Researcher: The target is a bacterial FMN hydrolase, or 5-amino-6-(5-phospho-D-ribitylamino)uracil phosphatase.

Target sequence: MIHRAVIFDLGGVVLGSPLHAIAAYERELGIAEGFVNRRVAESGAQGAWARLERGELEMERFFREFESECATAGAAIDAREMFERMSEATLPRPEMIEAIRRIRGSGLRAAALTNNWVSEGEPARELAPLFDVFIESSVVGLRKPDPRIYRLACERLGVEPPEAAFLDDIGSNLKAARALGMATIKVVDPGQALRELERLLGLRLLG

Starting nanobody, numbered sequentially along its chain: QVQLVESGGGLVQPGRSLRLSCAASGYIASGKDNAWYRQAPGKQRELVASIIGSRFIIYADSVKGRFTISRDNGKNTVYLQMNSLKPEDTAVYYCNVYAGKYWGQGTQVTVSS

Modelled complex:
């Protein structure tokens, strides 16, 4: 298959992962590792986190609702504090940014596809100039792994899903992309992901 | 049509400073991806510095603390302030915009005794 586009997640891919910050917060509070991620997964599409990512909740209401969900599940958390820590962990990854430039410089297109929320001074939006297409779940009202947000990304890129590669660090998001026929790369670290992407695209992206 | 014109290069002694300018036309630099690259003879072009949007600034390790990228929105111009220049900074310097799509013609910087 000849790929014409690459679709990137931001957090944990182009930016540092918020997941490490969540885990550190859980350890500090003495709650079970993975508690927050399990809470989000178990609440599903109707939970506070999913609604925040679709732009359906304001941050203050989200904090109260998510804290209530966690309390019902057995842990008291300070959601505002946790989100501040997540924000502080999201530093740009220079090797990923340079790879995006090389991809676009070669004539391929690049998109960002991020599950996010509306916040003051949104730092991820500063990356929009790197991409041909920049899709935010909170803006479009759809979130990964809903197949519709992947199709929207492909439509805006002018490609069919099998012509796109998709990079993310979350397994369920990758599974949804594979179901649409995209090539997928799970990001563990930038070097590993970029070596796989080089093989897929036939481009030099590292060094 | 996008045009980029670099200026400010020259011959200088080690330890001195230069300020490079990239004047853009047909493209608004404010809030965009703007970068400086350099290429020494016989070597591949390498990133020196970039400013992405208003917040994300990236420097090559070899220039951190010595070089500063900036943007003047009123003049639609991107700058590279190069302090404490070393012979290994000798190269043609290129500005780049629109994530790798548009390049200037380059300006020579030579750092020699």
């Amino acid at each position: 298959m000849i790929h014409r586009a690459v679709i990137f997640d931001l957090g944990g891919v182009v930016l540092g992962s918020p997941l490490h910050a969540i885990a550190a917060y859980e350890r500090e509070l003495g709650i079970a590792e993975g508690f927050v991620n399990r809470r989000v997964a178990e609440s599903g599409a109707q939970g506070a986190w999913a609604r925040l990512e679709r732009g359906e909740l304001e941050m203050e209401r989200f904090f109260r609702e998510f804290e209530s969900e966690c309390a019902t599940a057995g842990a008291a958390i300070d959601a505002r504090e946790m989100f501040e820590r997540m924000s502080e962990a999201t530093l740009p990854r220079p090797e990923m940014i340079e790879a995006i430039r090389r991809i676009r410089g070669s004539g391929l297109r690049a998109a960002a596809l991020t599950n996010n929320w509306v916040s003051e001074g949104e730092p991820a939006r500063e990356l929009a100039p790197l991409f041909d297409v920049f899709i935010e779940s909170s803006v479009v009202g759809l979130r990964k792994p809903d197949p519709r947000i992947y199709r929207l990304a492909c439509e805006r890129l002018g490609v069919e899903p099998p012509e796109a590669a998709f990079l993310d660090d979350i397994g369920s998001n990758l599974k949804a992309a594979r179901a649409l026929g995209m090539a997928t790369i799970k990001v563990v670290d930038p070097g590993q992901a970029l070596r796989e992407l080089e093989r897929l695209l036939g481009l030099r992206l590292l060094g | 049509q996008v045009q980029l014109v670099e200026s400010g290069g020259g011959l200088v002694q080690p330890g001195r400073s230069l300020r490079l300018s990239c004047a853009a036309s047909g493209y608004i630099a404010s809030g965009k991806d703007n970068a400086w690259y350099r290429q020494a003879p016989g070597k591949q072009r390498e990133l020196v510095a970039s400013i992405i949007g208003s917040r994300f600034i990236i420097y090559a390790d070899s220039v951190k603390g010595r070089f500063t990228i900036s943007r003047d929105n009123g003049k639609n111009t991107v700058y590279l302030q190069m302090n404490s220049l070393k012979p290994e900074d000798t190269a043609v310097y290129y500005c780049n915009v629109y994530a790798g799509k548009y390049w200037g013609q380059g300006t020579q910087v030579t750092v020699s005794s």

All structures and outcomes here are computed predictions rather than laboratory measurements.

The first trial is D33E, in the binder's CDR1. What does it do?

Modeller: D33 forms a salt bridge with target R101 and rests against target L130. With glutamate, the nanobody is less likely to bind, by the model, and has no reliable pose. The charge is unchanged, so the extra methylene may put the carboxylate in a poorer position.

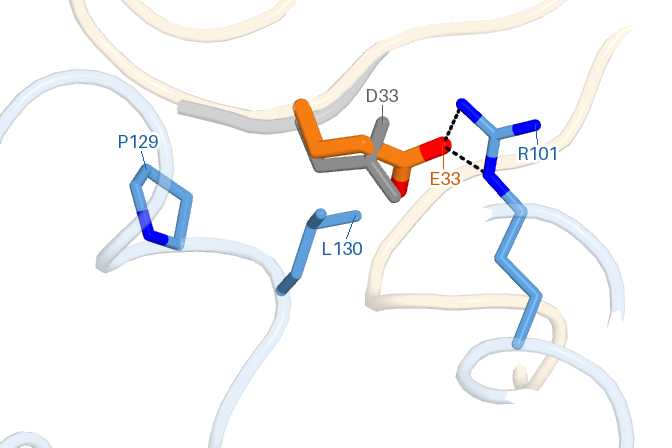
D33E near target R101, P129 and L130, with the old side chain gray, the new one orange and target residues blue. The close-ups each come from a single predicted structure, whose polar contacts are dashed; a bond that most other predictions lack is treated as absent in the text.

Researcher: What about an aromatic ring there, D33F?

Modeller: This replaces the same aspartate beside target R101 and L130. The model finds binding far less likely and cannot place the binder with confidence. A ring might suit the leucine, but it is bulky and cannot form a salt bridge with the arginine.

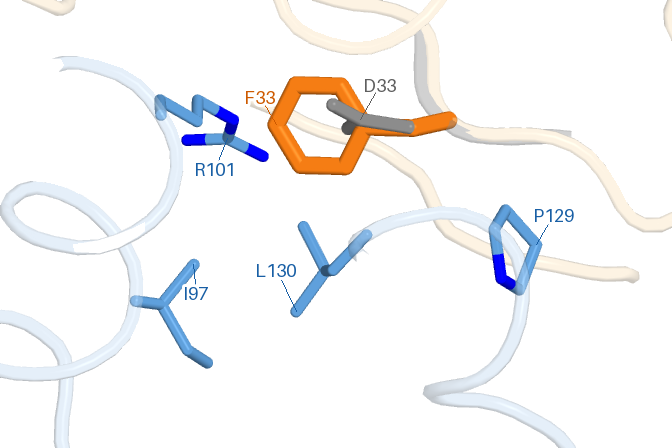
D33F laid onto the parent's pose, with target I97, R101, P129 and L130.

Researcher: How does S50T, in CDR2, compare with the parent sequence?

Modeller: Binder S50 hydrogen-bonds to target R101. The variant is predicted to be about as likely to bind, so serine stays. Threonine keeps the hydrogen bond and adds packing against R101, while binder R55 loses its contact with target P123. There seems to be room for a methyl group, but no net benefit.

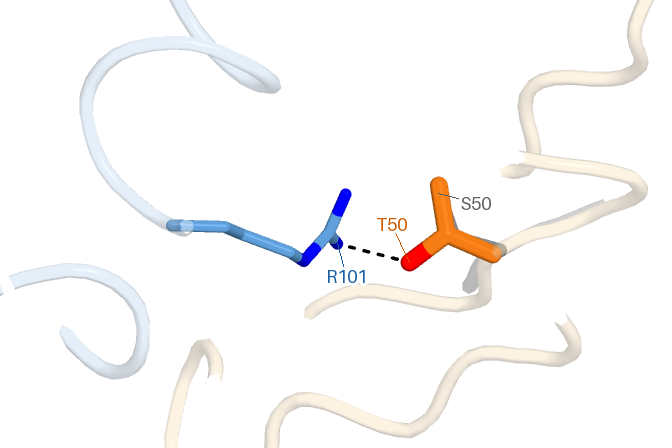
S50T beside target R101.

Researcher: And S50W?

Modeller: The hydroxyl that bonds to target R101 gives way to an indole. Binding is less likely, by the model, and no dependable pose emerges. Since threonine is tolerated, the cause is probably the bulk, the missing hydroxyl or both.

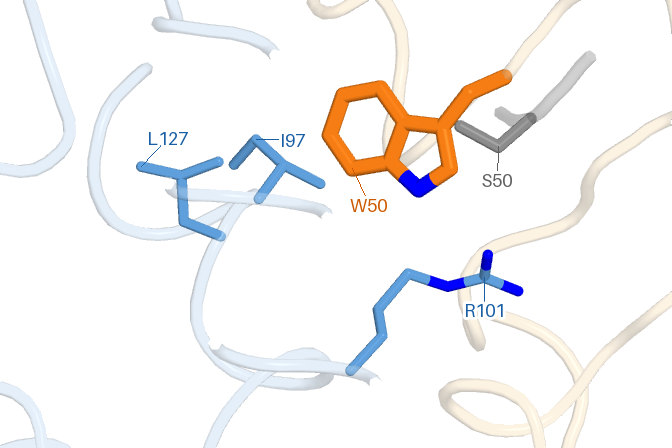
S50W with target I97, R101 and L127.

Researcher: What happens with K101D, in the binder's CDR3?

Modeller: Binder K101 has no consistent contact with the target. The model rates the aspartate variant less likely to bind and leaves its placement uncertain. The contacts do not explain this result.

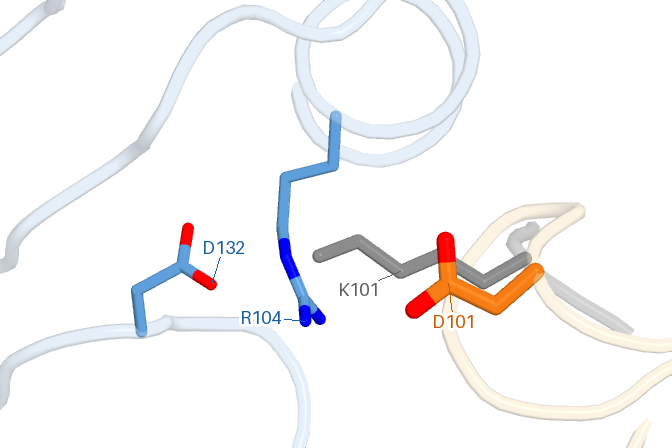
Binder mutation K101D with target R104 and D132.

Researcher: What about its neighbour, with G100R?

Modeller: Binder G100 only grazes target G105, in a helix. Arginine makes binding far less likely in the prediction, with no trustworthy pose. Where two glycines meet, the backbones can come close, so a long side chain may have nowhere to go.

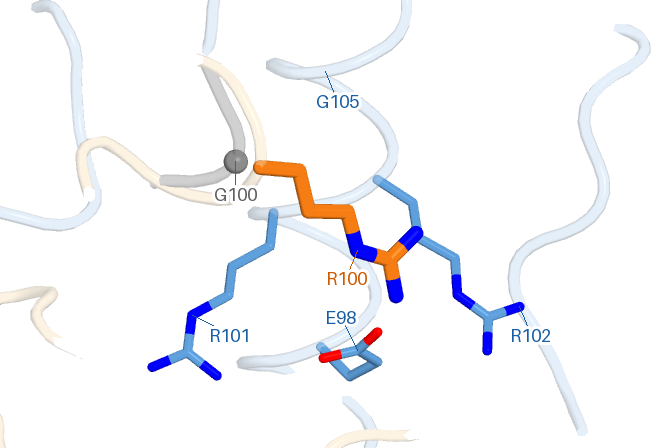
G100R overlaid on the parent's pose, with target E98, R101, R102 and G105.

Researcher: Back in CDR1, how does D33R fare?

Modeller: The parent's aspartate pairs with target R101 and touches target L130. By the model, this variant is far less likely to bind, and its pose is unresolved. Reversing the charge probably turns attraction to R101 into repulsion. Of the replacements here, glutamate costs least, which suggests that both negative charge and short reach matter.

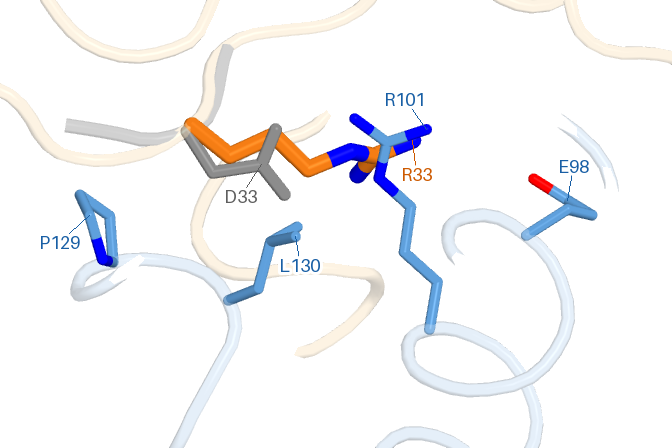
D33R placed on the parent's pose, with target E98, R101, P129 and L130.

Researcher: What is the effect of A99V, in CDR3?

Modeller: Binder A99 touches target R104 and L130, both in helices. Valine is predicted to make binding less likely, with an uncertain pose. Its two extra methyl groups could add nonpolar contact if there were room, so the result suggests a space too tight for a branched side chain.

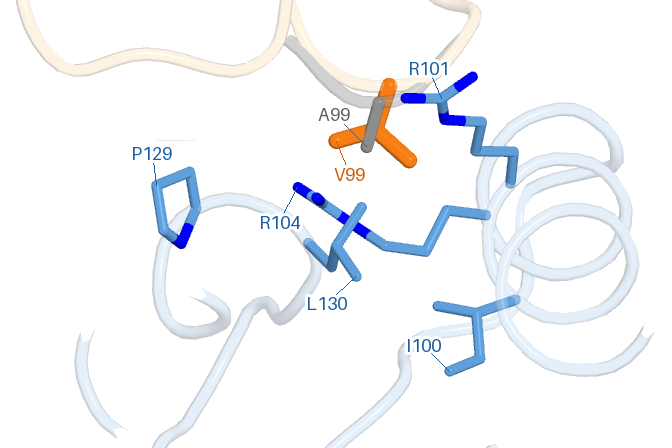
A99V with target I100, R101, R104, P129 and L130.

Researcher: And G53H, in CDR2?

Modeller: Binder G53 lightly touches target E126 and P129. Histidine makes binding far less likely, by the model, and no clear pose results, so the starting nanobody remains the parent sequence. The loop may need glycine's small size, or its freedom to adopt backbone angles that strain other residues.

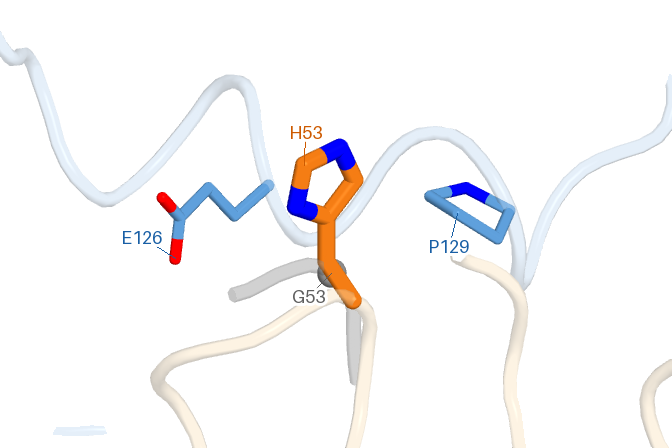
G53H with target E126 and P129.

Researcher: What does Y98D do in CDR3?

Modeller: Binder Y98 makes only glancing contact with target R104. With aspartate, the model finds the nanobody far more likely to bind, and this becomes the parent sequence. D98 forms a salt bridge and a backbone hydrogen bond with R104, although binder R55 no longer packs against target P123. The gain plausibly comes from giving this helical arginine a charged partner in place of a ring that hardly engaged it.

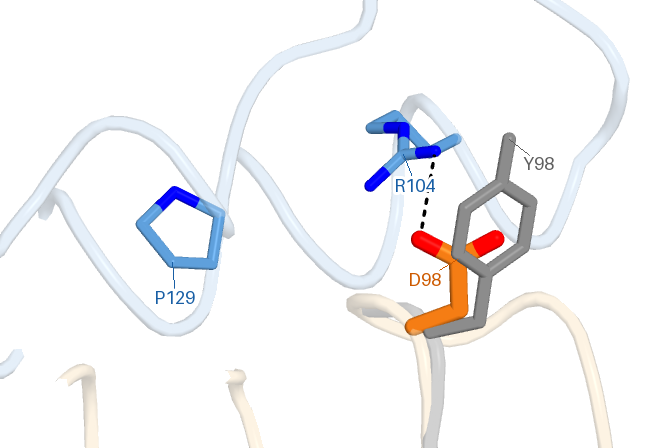
Binder mutation Y98D with target R104 and P129.

Researcher: How does the CDR2 pair G53P/I58A do on that parent?

Modeller: Binder G53 brushes target E126 and P129, while binder I58 lies against target P94 and I97. The double mutant is far less likely to bind, according to the model, and lacks a convincing pose. Proline may distort the loop at a position that already seems sensitive to histidine, and alanine may leave a hydrophobic patch uncovered, but the trial cannot separate those effects.

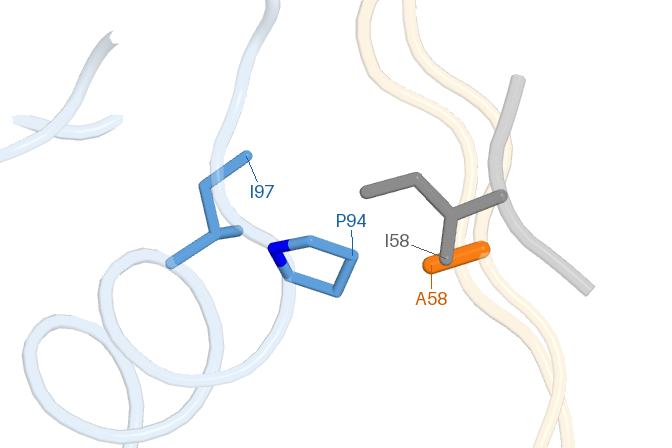
The I58A mutation of G53P/I58A, with target P94 and I97.

Researcher: And I58F by itself?

Modeller: It replaces the same isoleucine on target P94 and I97. The prediction is that binding becomes more likely, so F58 joins D98 in the parent sequence. The ring keeps both contacts and also reaches target P92, in a loop. Its broader face seems to cover more of this nonpolar patch, and proline rings often pack well with aromatics.

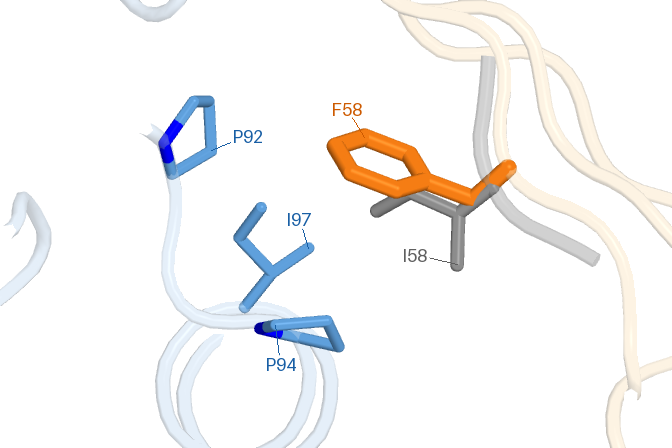
I58F with target P92, P94 and I97.

Researcher: What comes of S54G/A99V?

Modeller: Binder S54 makes hydrogen bonds to target E126, including a backbone one, and binder A99 sits against target R104 and L130. Together the mutations leave the design far less likely to bind, by the model, with no settled pose. Glycine removes a hydroxyl and may loosen CDR2, while valine may crowd the alanine's site. The predicted loss is larger than that of valine alone, which hints that losing the serine also costs something. The parents differ, however, and S54G is not isolated.

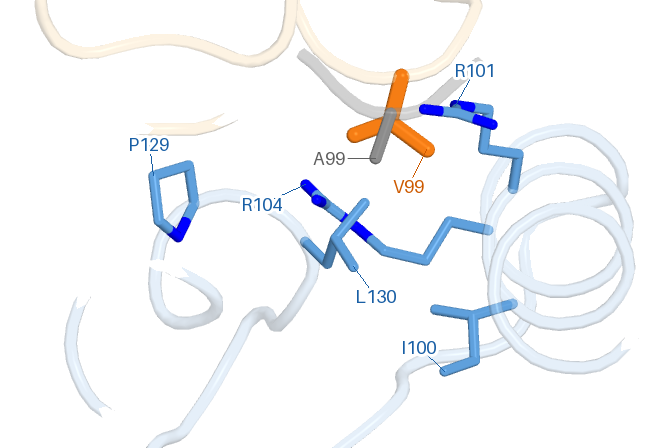
The A99V mutation of S54G/A99V, with target I100, R101, R104, P129 and L130.

Researcher: What about F56Y/K101I on the I58F/Y98D parent?

Modeller: Binder F56, in CDR2, nestles among target P92, P123, E126 and L127. In this parent, binder K101 lies close to the like charge of target R104. The model judges the pair more likely to bind, and both enter the parent sequence. Y56 keeps the ring's contacts and adds a hydrogen bond to the backbone of P123, while I101 packs against R104. Either mutation could account for the gain. Because K101D also removed the positive charge and fared worse, any benefit from isoleucine may depend on its nonpolar packing.

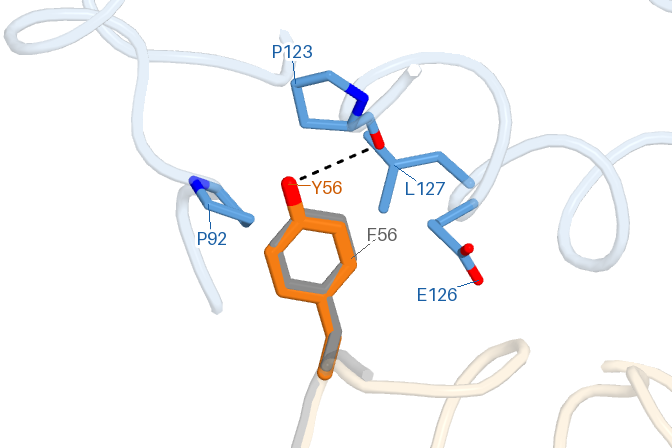
F56Y with target P92, P123, E126 and L127.

Researcher: How does S50K/G53K turn out?

Modeller: Binder S50 hydrogen-bonds to target R101, and binder G53 skims target E126 and P129. With both lysines, binding is far less likely in the model, and the pose is unreliable. Lysine at 50 may repel R101, and lysine at 53 may crowd the loop as histidine seemed to. Their separate shares are unknown.

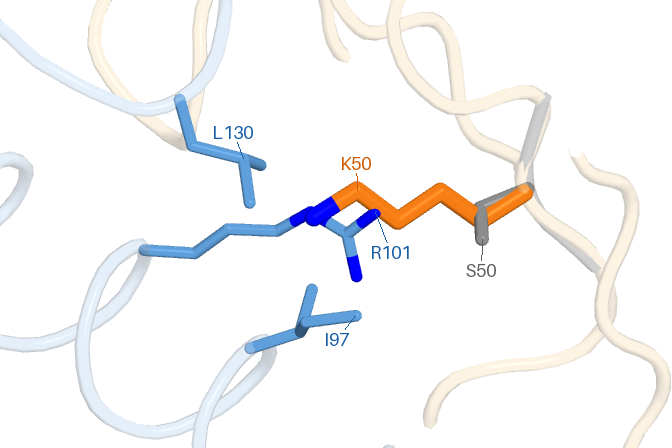
S50K laid onto the parent's pose, with target I97, R101 and L130.

Researcher: What does F58V/D98Y do?

Modeller: Binder F58 covers target P92, P94 and I97, and binder D98 has its salt bridge and backbone hydrogen bond with target R104. The model makes this variant far less likely to bind and gives it no firm placement. Restoring tyrosine undoes a substitution that helped greatly on its own, and the smaller valine probably covers less of the nonpolar patch.

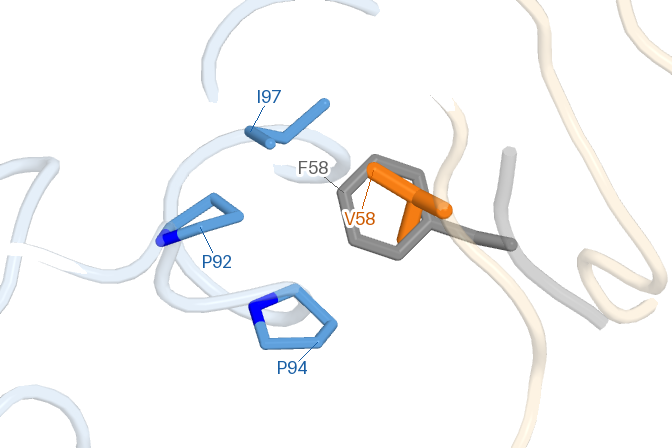
F58V with target P92, P94 and I97.

Researcher: And S50R/F58A?

Modeller: These replace the serine bonded to target R101 and the ring on target P92, P94 and I97. By the model, the result is far less likely to bind, with no credible pose, so the parent sequence stands. Arginine would bring bulk and like charge to R101, and alanine would give up packing, though neither effect is isolated.

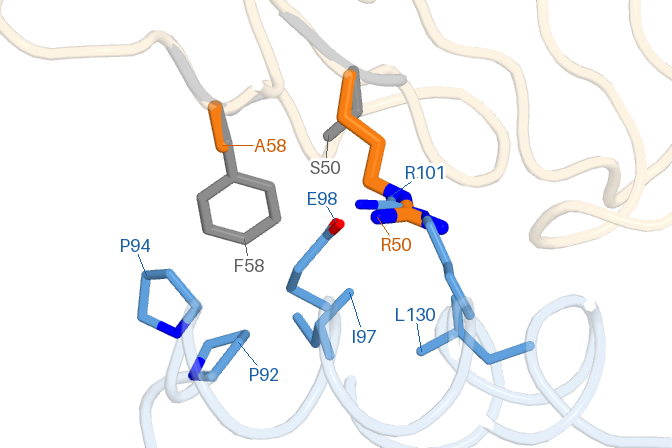
S50R/F58A overlaid on the parent's pose, with target P92, P94, I97, E98, R101 and L130.

Researcher: Which design comes out best overall?

Modeller: The one carrying F56Y/I58F/Y98D/K101I. The model finds it far more likely to bind than the starting nanobody and predicts its interface with confidence.

Final sequence: QVQLVESGGGLVQPGRSLRLSCAASGYIASGKDNAWYRQAPGKQRELVASIIGSRYIFYADSVKGRFTISRDNGKNTVYLQMNSLKPEDTAVYYCNVDAGIYWGQGTQVTVSS

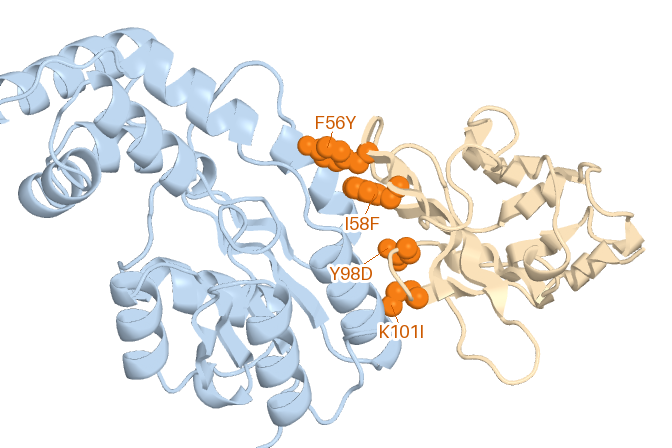
The final complex, with the target pale blue, the binder pale orange and side chains that differ from the start as orange spheres.

Researcher: What does this target want from a binder?

Modeller: The predictions favor short acidic side chains facing its helical arginines: binder D33 for target R101, and binder D98 for target R104. They also favor nonpolar cover, with binder F58 on target P92, P94 and I97, and binder I52 on target I97, L127 and L130. An aromatic at binder 56 lies over target P92, P123, E126 and L127. Tyrosine there and isoleucine at binder 101 are supported only as a pair.

Hydrogen bonds complete the modelled interface. Serine or threonine at binder 50 meets target R101, binder S54 meets target E126, and the framework's Y37 and Q44 meet target E98 and R204, respectively.

The predictions favor keeping the binder's G53, A99 and G100 small. They argue against lengthening D33, against putting bulk or positive charge at binder 33 or 50 beside target R101, and, on the evidence of paired mutations only, against shrinking the side chain at binder 58.